Interviewer: What surface of the target does the binder cover?

Designer: A patch of helices and adjoining loops on a DinB-like domain-containing protein from Bacteroidota. Every structure and outcome here is a computational prediction, not a measurement.

Interviewer: The target sequence is: MDHATKAGIVAELISLLTQANAHVTFADACADLTAAQWNQRVPEAPYTIWQLAEHVRIAQWDIVEFSLGADHVSPDWPTGYWPADTATADEATWHQTLTQIQTNQQRFIDLLHAPDTDLLAPIPHGDGQTILREAMLLADHAAYHTGEIILLRRLLDAW

Our first parent, a 63-residue minibinder, is: MSAEKKERAEELLREFFRQNIGKMVDTEQAVEYLKKYYSGEEAEEIMASLSNRFLQELYWAIQ

The predicted pose of the binder on its target:
Amino acid sequence: MDHATKAGIVAELISLLTQANAHVTFADACADLTAAQWNQRVPEAPYTIWQLAEHVRIAQWDIVEFSLGADHVSPDWPTGYWPADTATADEATWHQTLTQIQTNQQRFIDLLHAPDTDLLAPIPHGDGQTILREAMLLADHAAYHTGEIILLRRLLDAW
Amino acid sequence: MSAEKKERAEELLREFFRQNIGKMVDTEQAVEYLKKYYSGEEAEEIMASLSNRFLQELYWAIQ
């Protein structure tokens, strides 16, 4: 892949990860909530807003660590990708969840900008995943759960 | 585990997840599915040998 083509693809991937292209960003979906709201159980939903956000944090952390090095061990599926069903977040925990998501997003963006990153090469310790695939998965998974968070907020009269 | 056995196990697990689109499933249910094709001990060893990332990706695809 020539340098100009890679730069164009990286720009689109970064836009997908950081901008409100077809929906609000994950960060904006989580903005202006109270602890009562992010811990509120909606009867028809299997998880709270915070539990969804923490799931996104764990998944993104897992994807980023996997992309960065061979010595990462992914959590046990599925339970290691979620907080406990009864878990709640105080204000410090809520903000740590959001801060860690932003931090890991930036770590992945730095990987995309690195001159040696080959977007299409299989990651040697993976099962055929490429950095391009991981970038799209980060955005795709976050978008899915952003939609769920917004729906919960509408059900709580908080969107 | 041989490459052939790994490939077969992965194929079976893809089928397990296809049969469970939209459902919450876990490792125990996946092992139970593999027991249709392997002894119980062998099914457990197969699950333990597969990468958690591979399994989680299959689970994401049905959520």

Would changing its Val25 to Phe and Met47 to Tyr strengthen its predicted grip?

Designer: No, the modelled grip weakens. Both original residues graze target Trp77, and Val25 also brushes target Pro78. Larger rings may not fit, but the mutant cannot be placed reliably.

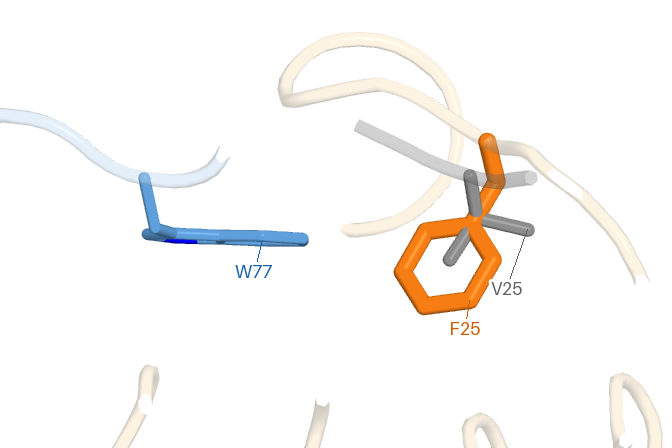
Val25 to Phe overlaid on the parent's pose near target Trp77, with the old side chain gray, the new orange and the target blue. Throughout, dashed lines are the polar contacts of just the one model drawn; a bond that most other predictions lack is treated as absent in the text.

Interviewer: Would a mutant with Phe17 to Leu and Leu55 to Ala beat the parent?

Designer: Probably not; it is predicted to fall short. Phe17 in helix 1 and Leu55 in helix 4 both rest against target Trp77. Shrinking them plausibly uncovers that ring, though the new arrangement is uncertain.

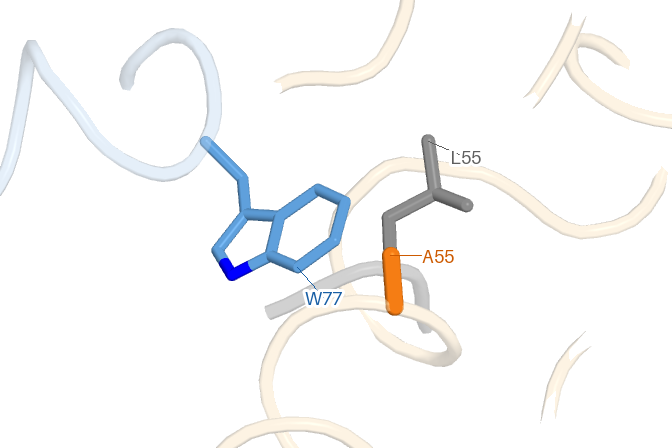
Leu55 to Ala beside target Trp77.

Interviewer: Do Asp26 to Leu and Arg53 to Val push predicted affinity up or down?

Designer: Down. Asp26 lies against target Pro78, and Arg53 forms a salt bridge with target Glu134. Valine cannot replace that pairing, but without a dependable structure the cause stays open.

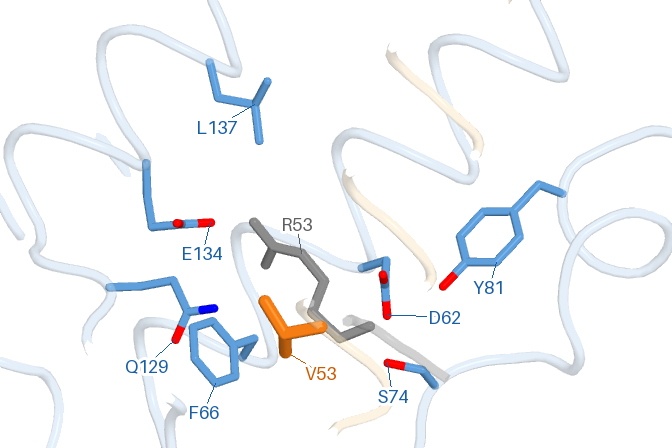
Arg53 to Val near target Phe66 and Glu134.

Interviewer: Would Ala30 to Gln with Arg53 to Lys tighten the modelled hold?

Designer: No, it is predicted to loosen. Ala30 sits against target Trp77, where glutamine may be crowded, and lysine may reach target Glu134 less well than arginine. No clear binding geometry emerges to settle it.

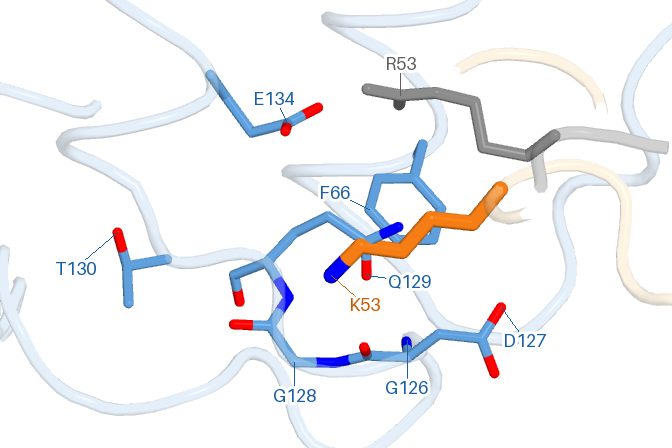
Arg53 to Lys overlaid on the parent's pose near target Gln129 and Glu134.

Interviewer: Would Thr27 to Phe with Tyr59 to Leu outdo the parent?

Designer: Probably not; weaker binding is expected. Thr27 hydrogen-bonds to the backbone of target Trp77, while Tyr59 covers target Trp77 and Pro78. Losing threonine's hydroxyl or tyrosine's ring could matter, but the mutant's contacts are unresolved.

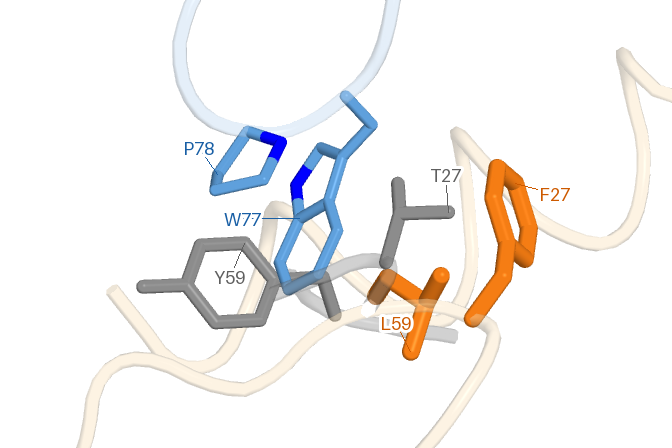
Tyr59 to Leu and Thr27 to Phe around target Trp77 and Pro78.

Interviewer: Which way do Arg53 to Tyr and Gln56 to Phe move computed affinity?

Designer: Up, making this the new parent. Tyr53 trades the salt bridge for a hydrogen bond to target Glu134 and lies against target Asp62, Ile63 and Phe66. Position 56 leaves target Trp77 for Ala59 and Ile63, keeping Tyr81. Together, these helix 4 rings seem to fill a largely hydrophobic patch. Binder Thr27 and Asn52 also lose some hydrogen bonds while settling against target Trp77.

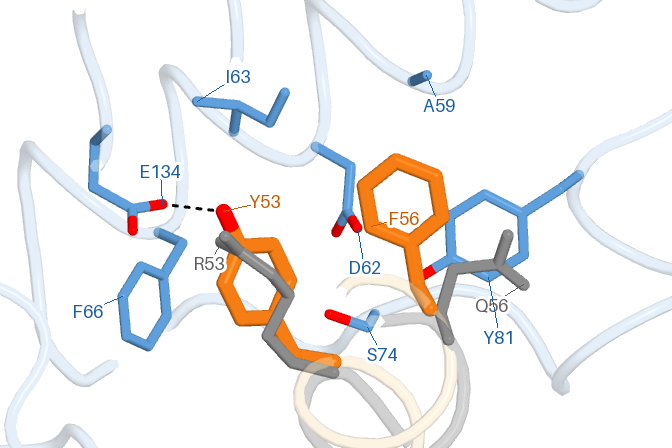
Arg53 to Tyr and Gln56 to Phe among target Ala59, Ile63, Phe66, Tyr81 and Glu134.

Interviewer: Would Phe54 to Leu with Ile62 to Val strengthen predicted binding?

Designer: No, it weakens in the prediction. Leu54 sits more closely against target Asp127, and position 62 moves from grazing target Pro78 to resting on Tyr144. Those contacts don't explain the decline.

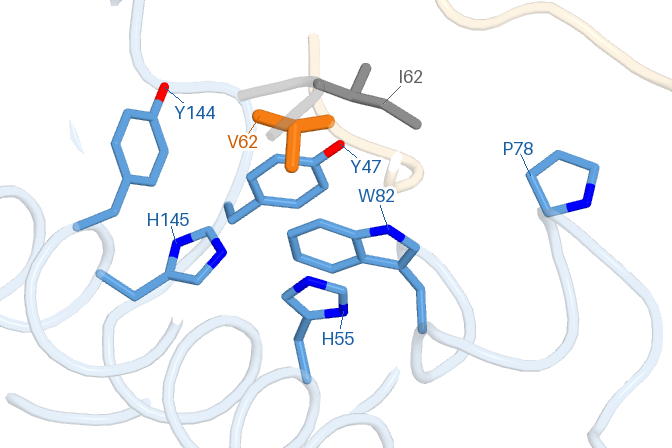
Ile62 to Val near target Tyr47, Pro78 and Tyr144.

Interviewer: Would Phe54 to Leu with Trp60 to Asn beat the parent?

Designer: Probably not; they come out about even. Leu54 again meets target Asp127. Trp60 covers target Leu137, Asp140, His141 and Tyr144, whereas asparagine only skims Leu137 and His141, and binder Gln63 leaves target Tyr47. So a large contact area need not be indispensable. The parent stays.

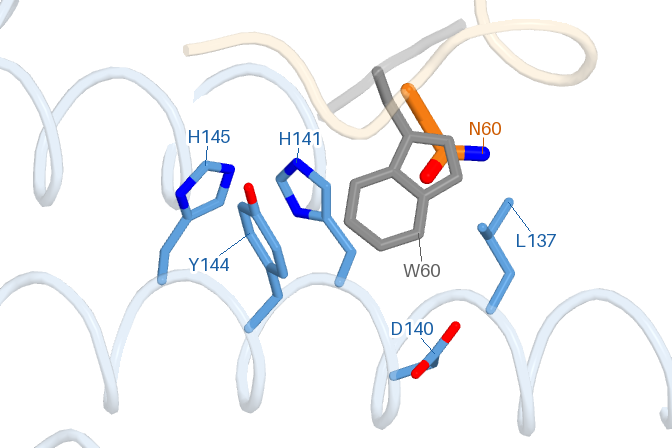
Trp60 to Asn beside target Leu137, His141 and Tyr144.

Interviewer: Do Tyr53 to Met and Tyr59 to Val raise or lower expected affinity?

Designer: They lower it sharply, leaving no trustworthy placement. The parent has Tyr53 against target Ile63 and Phe66, and Tyr59 against target Trp77. Nonaromatic replacements may cover those surfaces poorly.

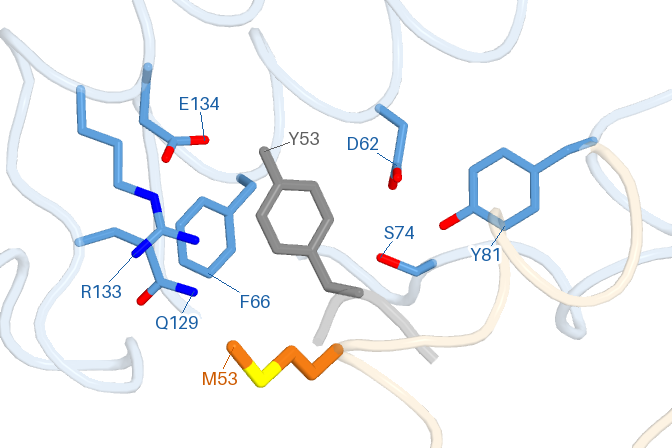
Tyr53 to Met overlaid on the parent's pose near target Phe66 and Glu134.

Interviewer: Would Asn52 to Asp with Phe56 to Trp improve the modelled grip?

Designer: No, it is predicted to be far weaker. Asn52 touches target Asp76, so aspartate could be repelled, while tryptophan may overfill the space by target Ala59, Ile63 and Tyr81. Both are inferences from the parent, since the mutant's position is uncertain.

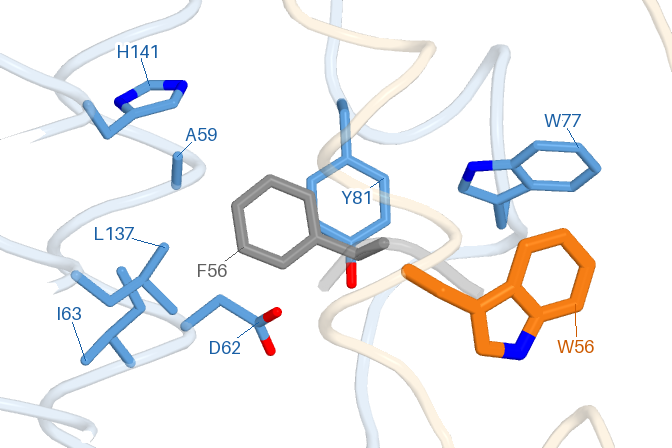
Phe56 to Trp overlaid on the parent's pose among target Ala59, Ile63 and Tyr81.

Interviewer: If built, would a mutant with Lys6 to Tyr and Tyr53 to Lys surpass the parent?

Designer: Probably not; it is expected to trail. It gives up Lys6's salt bridge to target Asp127 and the ring against target Ile63 and Phe66. Either loss could contribute, and no reliable structure shows what replaces them.

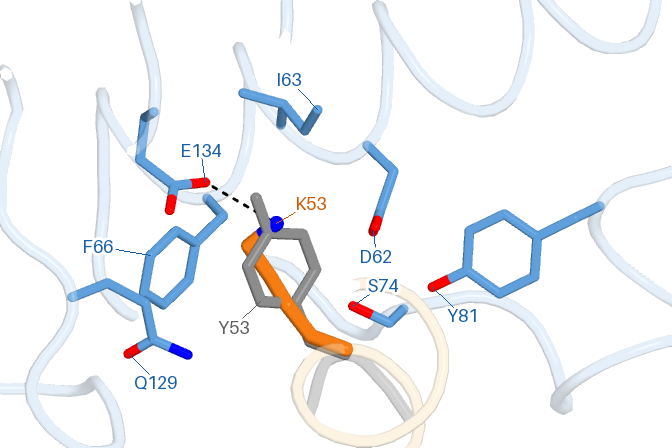
Tyr53 to Lys near target Asp62, Phe66 and Glu134.

Interviewer: Do Asn52 to Tyr and Tyr53 to Phe send predicted affinity up or down?

Designer: Far down, with no convincing docked arrangement. Phenylalanine lacks the hydroxyl to bond with target Glu134, and tyrosine at 52 may crowd the target loop from Pro75 to Trp77. Their effects can't be separated.

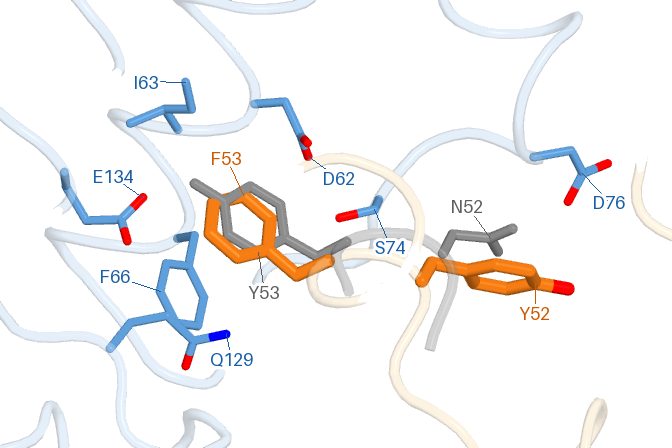
Tyr53 to Phe and Asn52 to Tyr near target Phe66, Asp76 and Glu134.

Interviewer: Would Thr27 to Lys with Tyr33 to Phe strengthen the computed grip?

Designer: Yes, predicted binding strengthens, and both carry forward. Lys27 in helix 2 keeps contact with target Trp77 and adds a salt bridge to target Asp76. Position 33 has no consistent contact either way, so the charge pair is the likelier reason, though it isn't isolated.

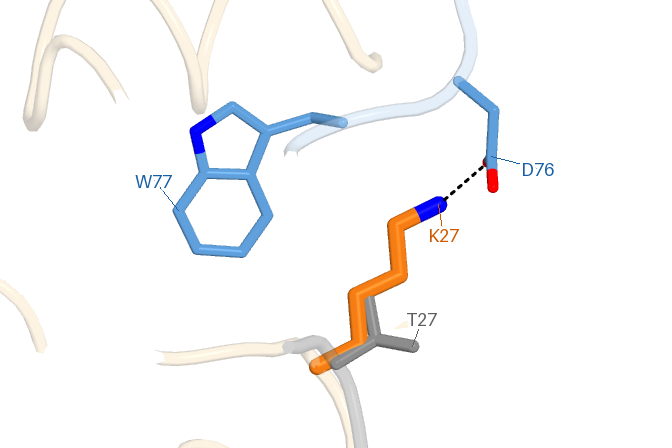
Thr27 to Lys beside target Asp76 and Trp77.

Interviewer: Would Glu7 to Ala with Ala61 to Gly beat that parent?

Designer: Most likely, yes; it is predicted to bind better and becomes the parent. Position 7 has no stable target contact before or after, while Gly61 newly brushes target Tyr47 and Trp82. Binder Met24 reaches target Tyr47, and binder Leu55 and Trp60 gain backbone hydrogen bonds to target Trp77 and Trp82 respectively, though binder Phe54 leaves target Asp127. Glycine's flexibility may let the tail settle.

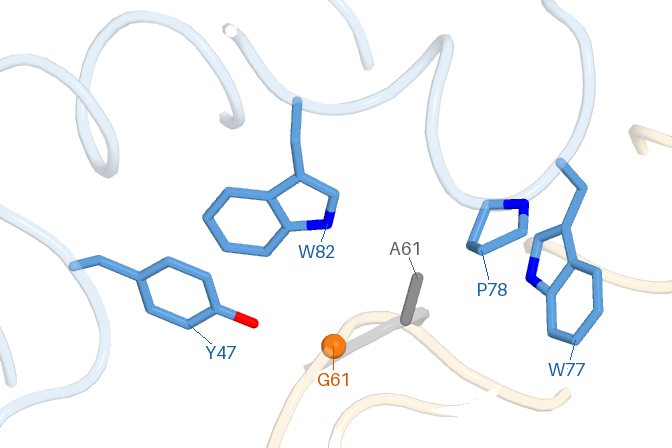
Ala61 to Gly near target Tyr47 and Trp82.

Interviewer: Where do Asn52 to Asp and Trp60 to Ile take modelled affinity?

Designer: Down. Asp52 keeps asparagine's contacts but puts a negative charge beside target Asp76. Position 60 shifts to target Pro78 and Tyr81, losing its helix contacts and backbone bonds to target His55 and Trp82. Binder Met24 and Ile62 also lose interactions with target Tyr47. An earlier parent tolerates losing Trp60, so repulsion is plausible, but the rearranged tail may contribute.

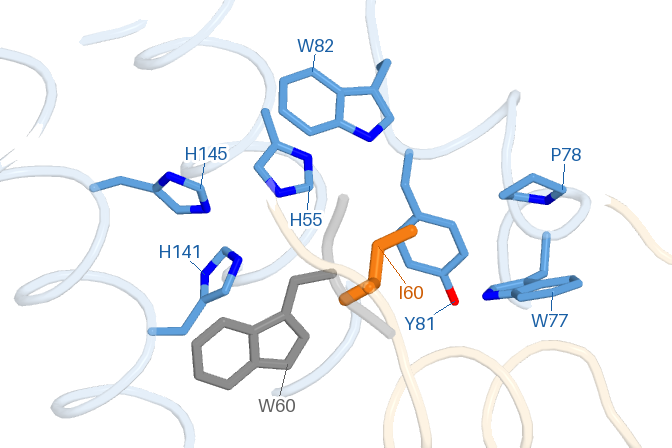
Trp60 to Ile among target His55, Pro78, Tyr81 and Trp82.

Interviewer: Would Lys27 to Ala with Glu57 to Gln tighten predicted binding?

Designer: No, the computed grip weakens greatly. Ala27 still touches target Trp77 but loses the bridge to Asp76. Gln57 replaces a like-charge encounter with a hydrogen bond to target Glu134, yet abandons target Gln129. Binder Phe56 also loses target Ile63, and Met24 loses target Trp82. The losses apparently outweigh the relief.

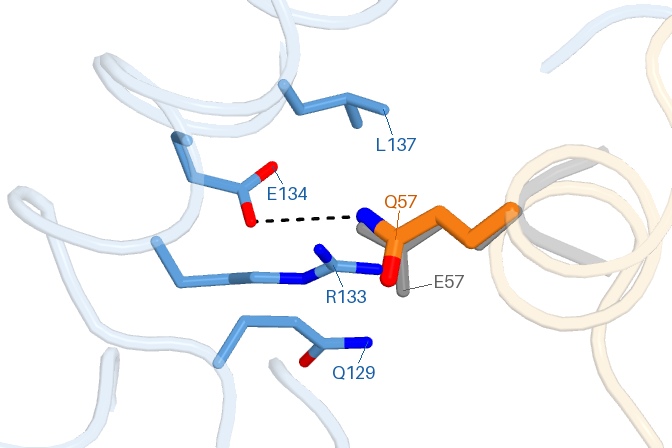
Glu57 to Gln near target Gln129, Glu134 and Leu137.

Interviewer: Would Lys6 to Ile with Asn52 to Ser outperform the parent?

Designer: Probably not; it is predicted to fall far short. Ile6 loses the salt bridge to target Asp127. Ser52 bonds to the target backbone at Pro75 and Trp77 but covers less of that loop than asparagine. The tail's backbone bonds to target Trp82 and Tyr47 also disappear, so several losses may combine.

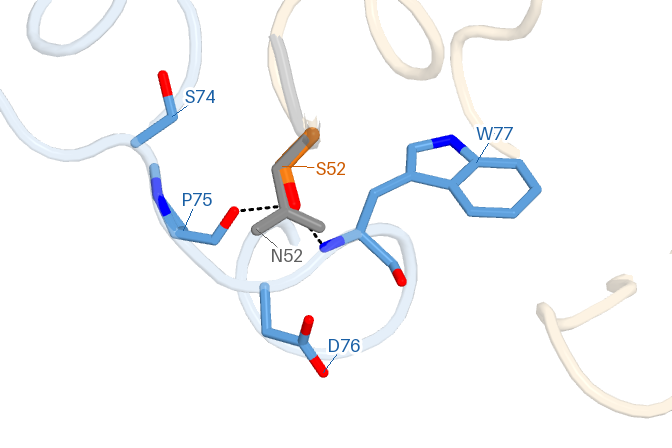
Asn52 to Ser beside target Pro75, Asp76 and Trp77.

Interviewer: Which design comes out best overall?

Designer: The one combining Glu7 to Ala, Thr27 to Lys, Tyr33 to Phe, Arg53 to Tyr, Gln56 to Phe and Ala61 to Gly. It is predicted to bind far better than the start, with a confidently modelled interface.

Its sequence is: MSAEKKARAEELLREFFRQNIGKMVDKEQAVEFLKKYYSGEEAEEIMASLSNYFLFELYWGIQ

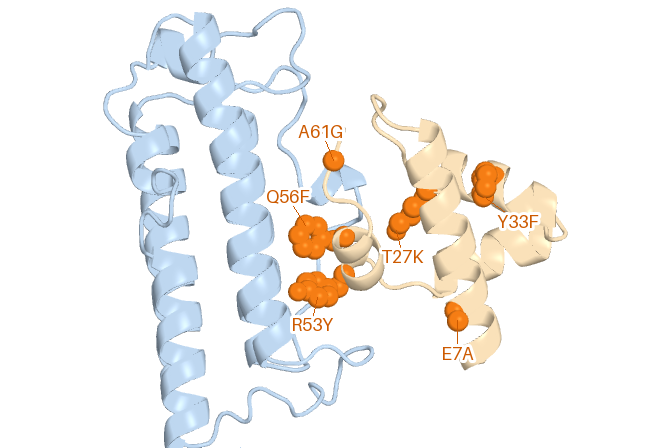
The final complex, with the target pale blue, the binder pale orange and side chains that differ from the start as orange spheres.

Interviewer: What does this target want from a binder?

Designer: The predictions favor Tyr53 and Phe56 on the patch around target Ile63, with binder Phe17, Leu55 and Tyr59 surrounding target Trp77. They favor lysines at 6 and 27 opposite target Asp127 and Asp76, neutral Asn52 against the target's Pro75 to Trp77 loop, and Glu57 near target Gln129. Glycine at 61 may help the tail make backbone bonds, while Trp60's ring appears replaceable in at least one setting.

Because the substitutions come in pairs, each individual preference is an inference. The predictions argue against stripping hydrophobic cover from target Trp77, removing those lysines, enlarging binder Phe56, or making position 52 acidic, bulky or smaller.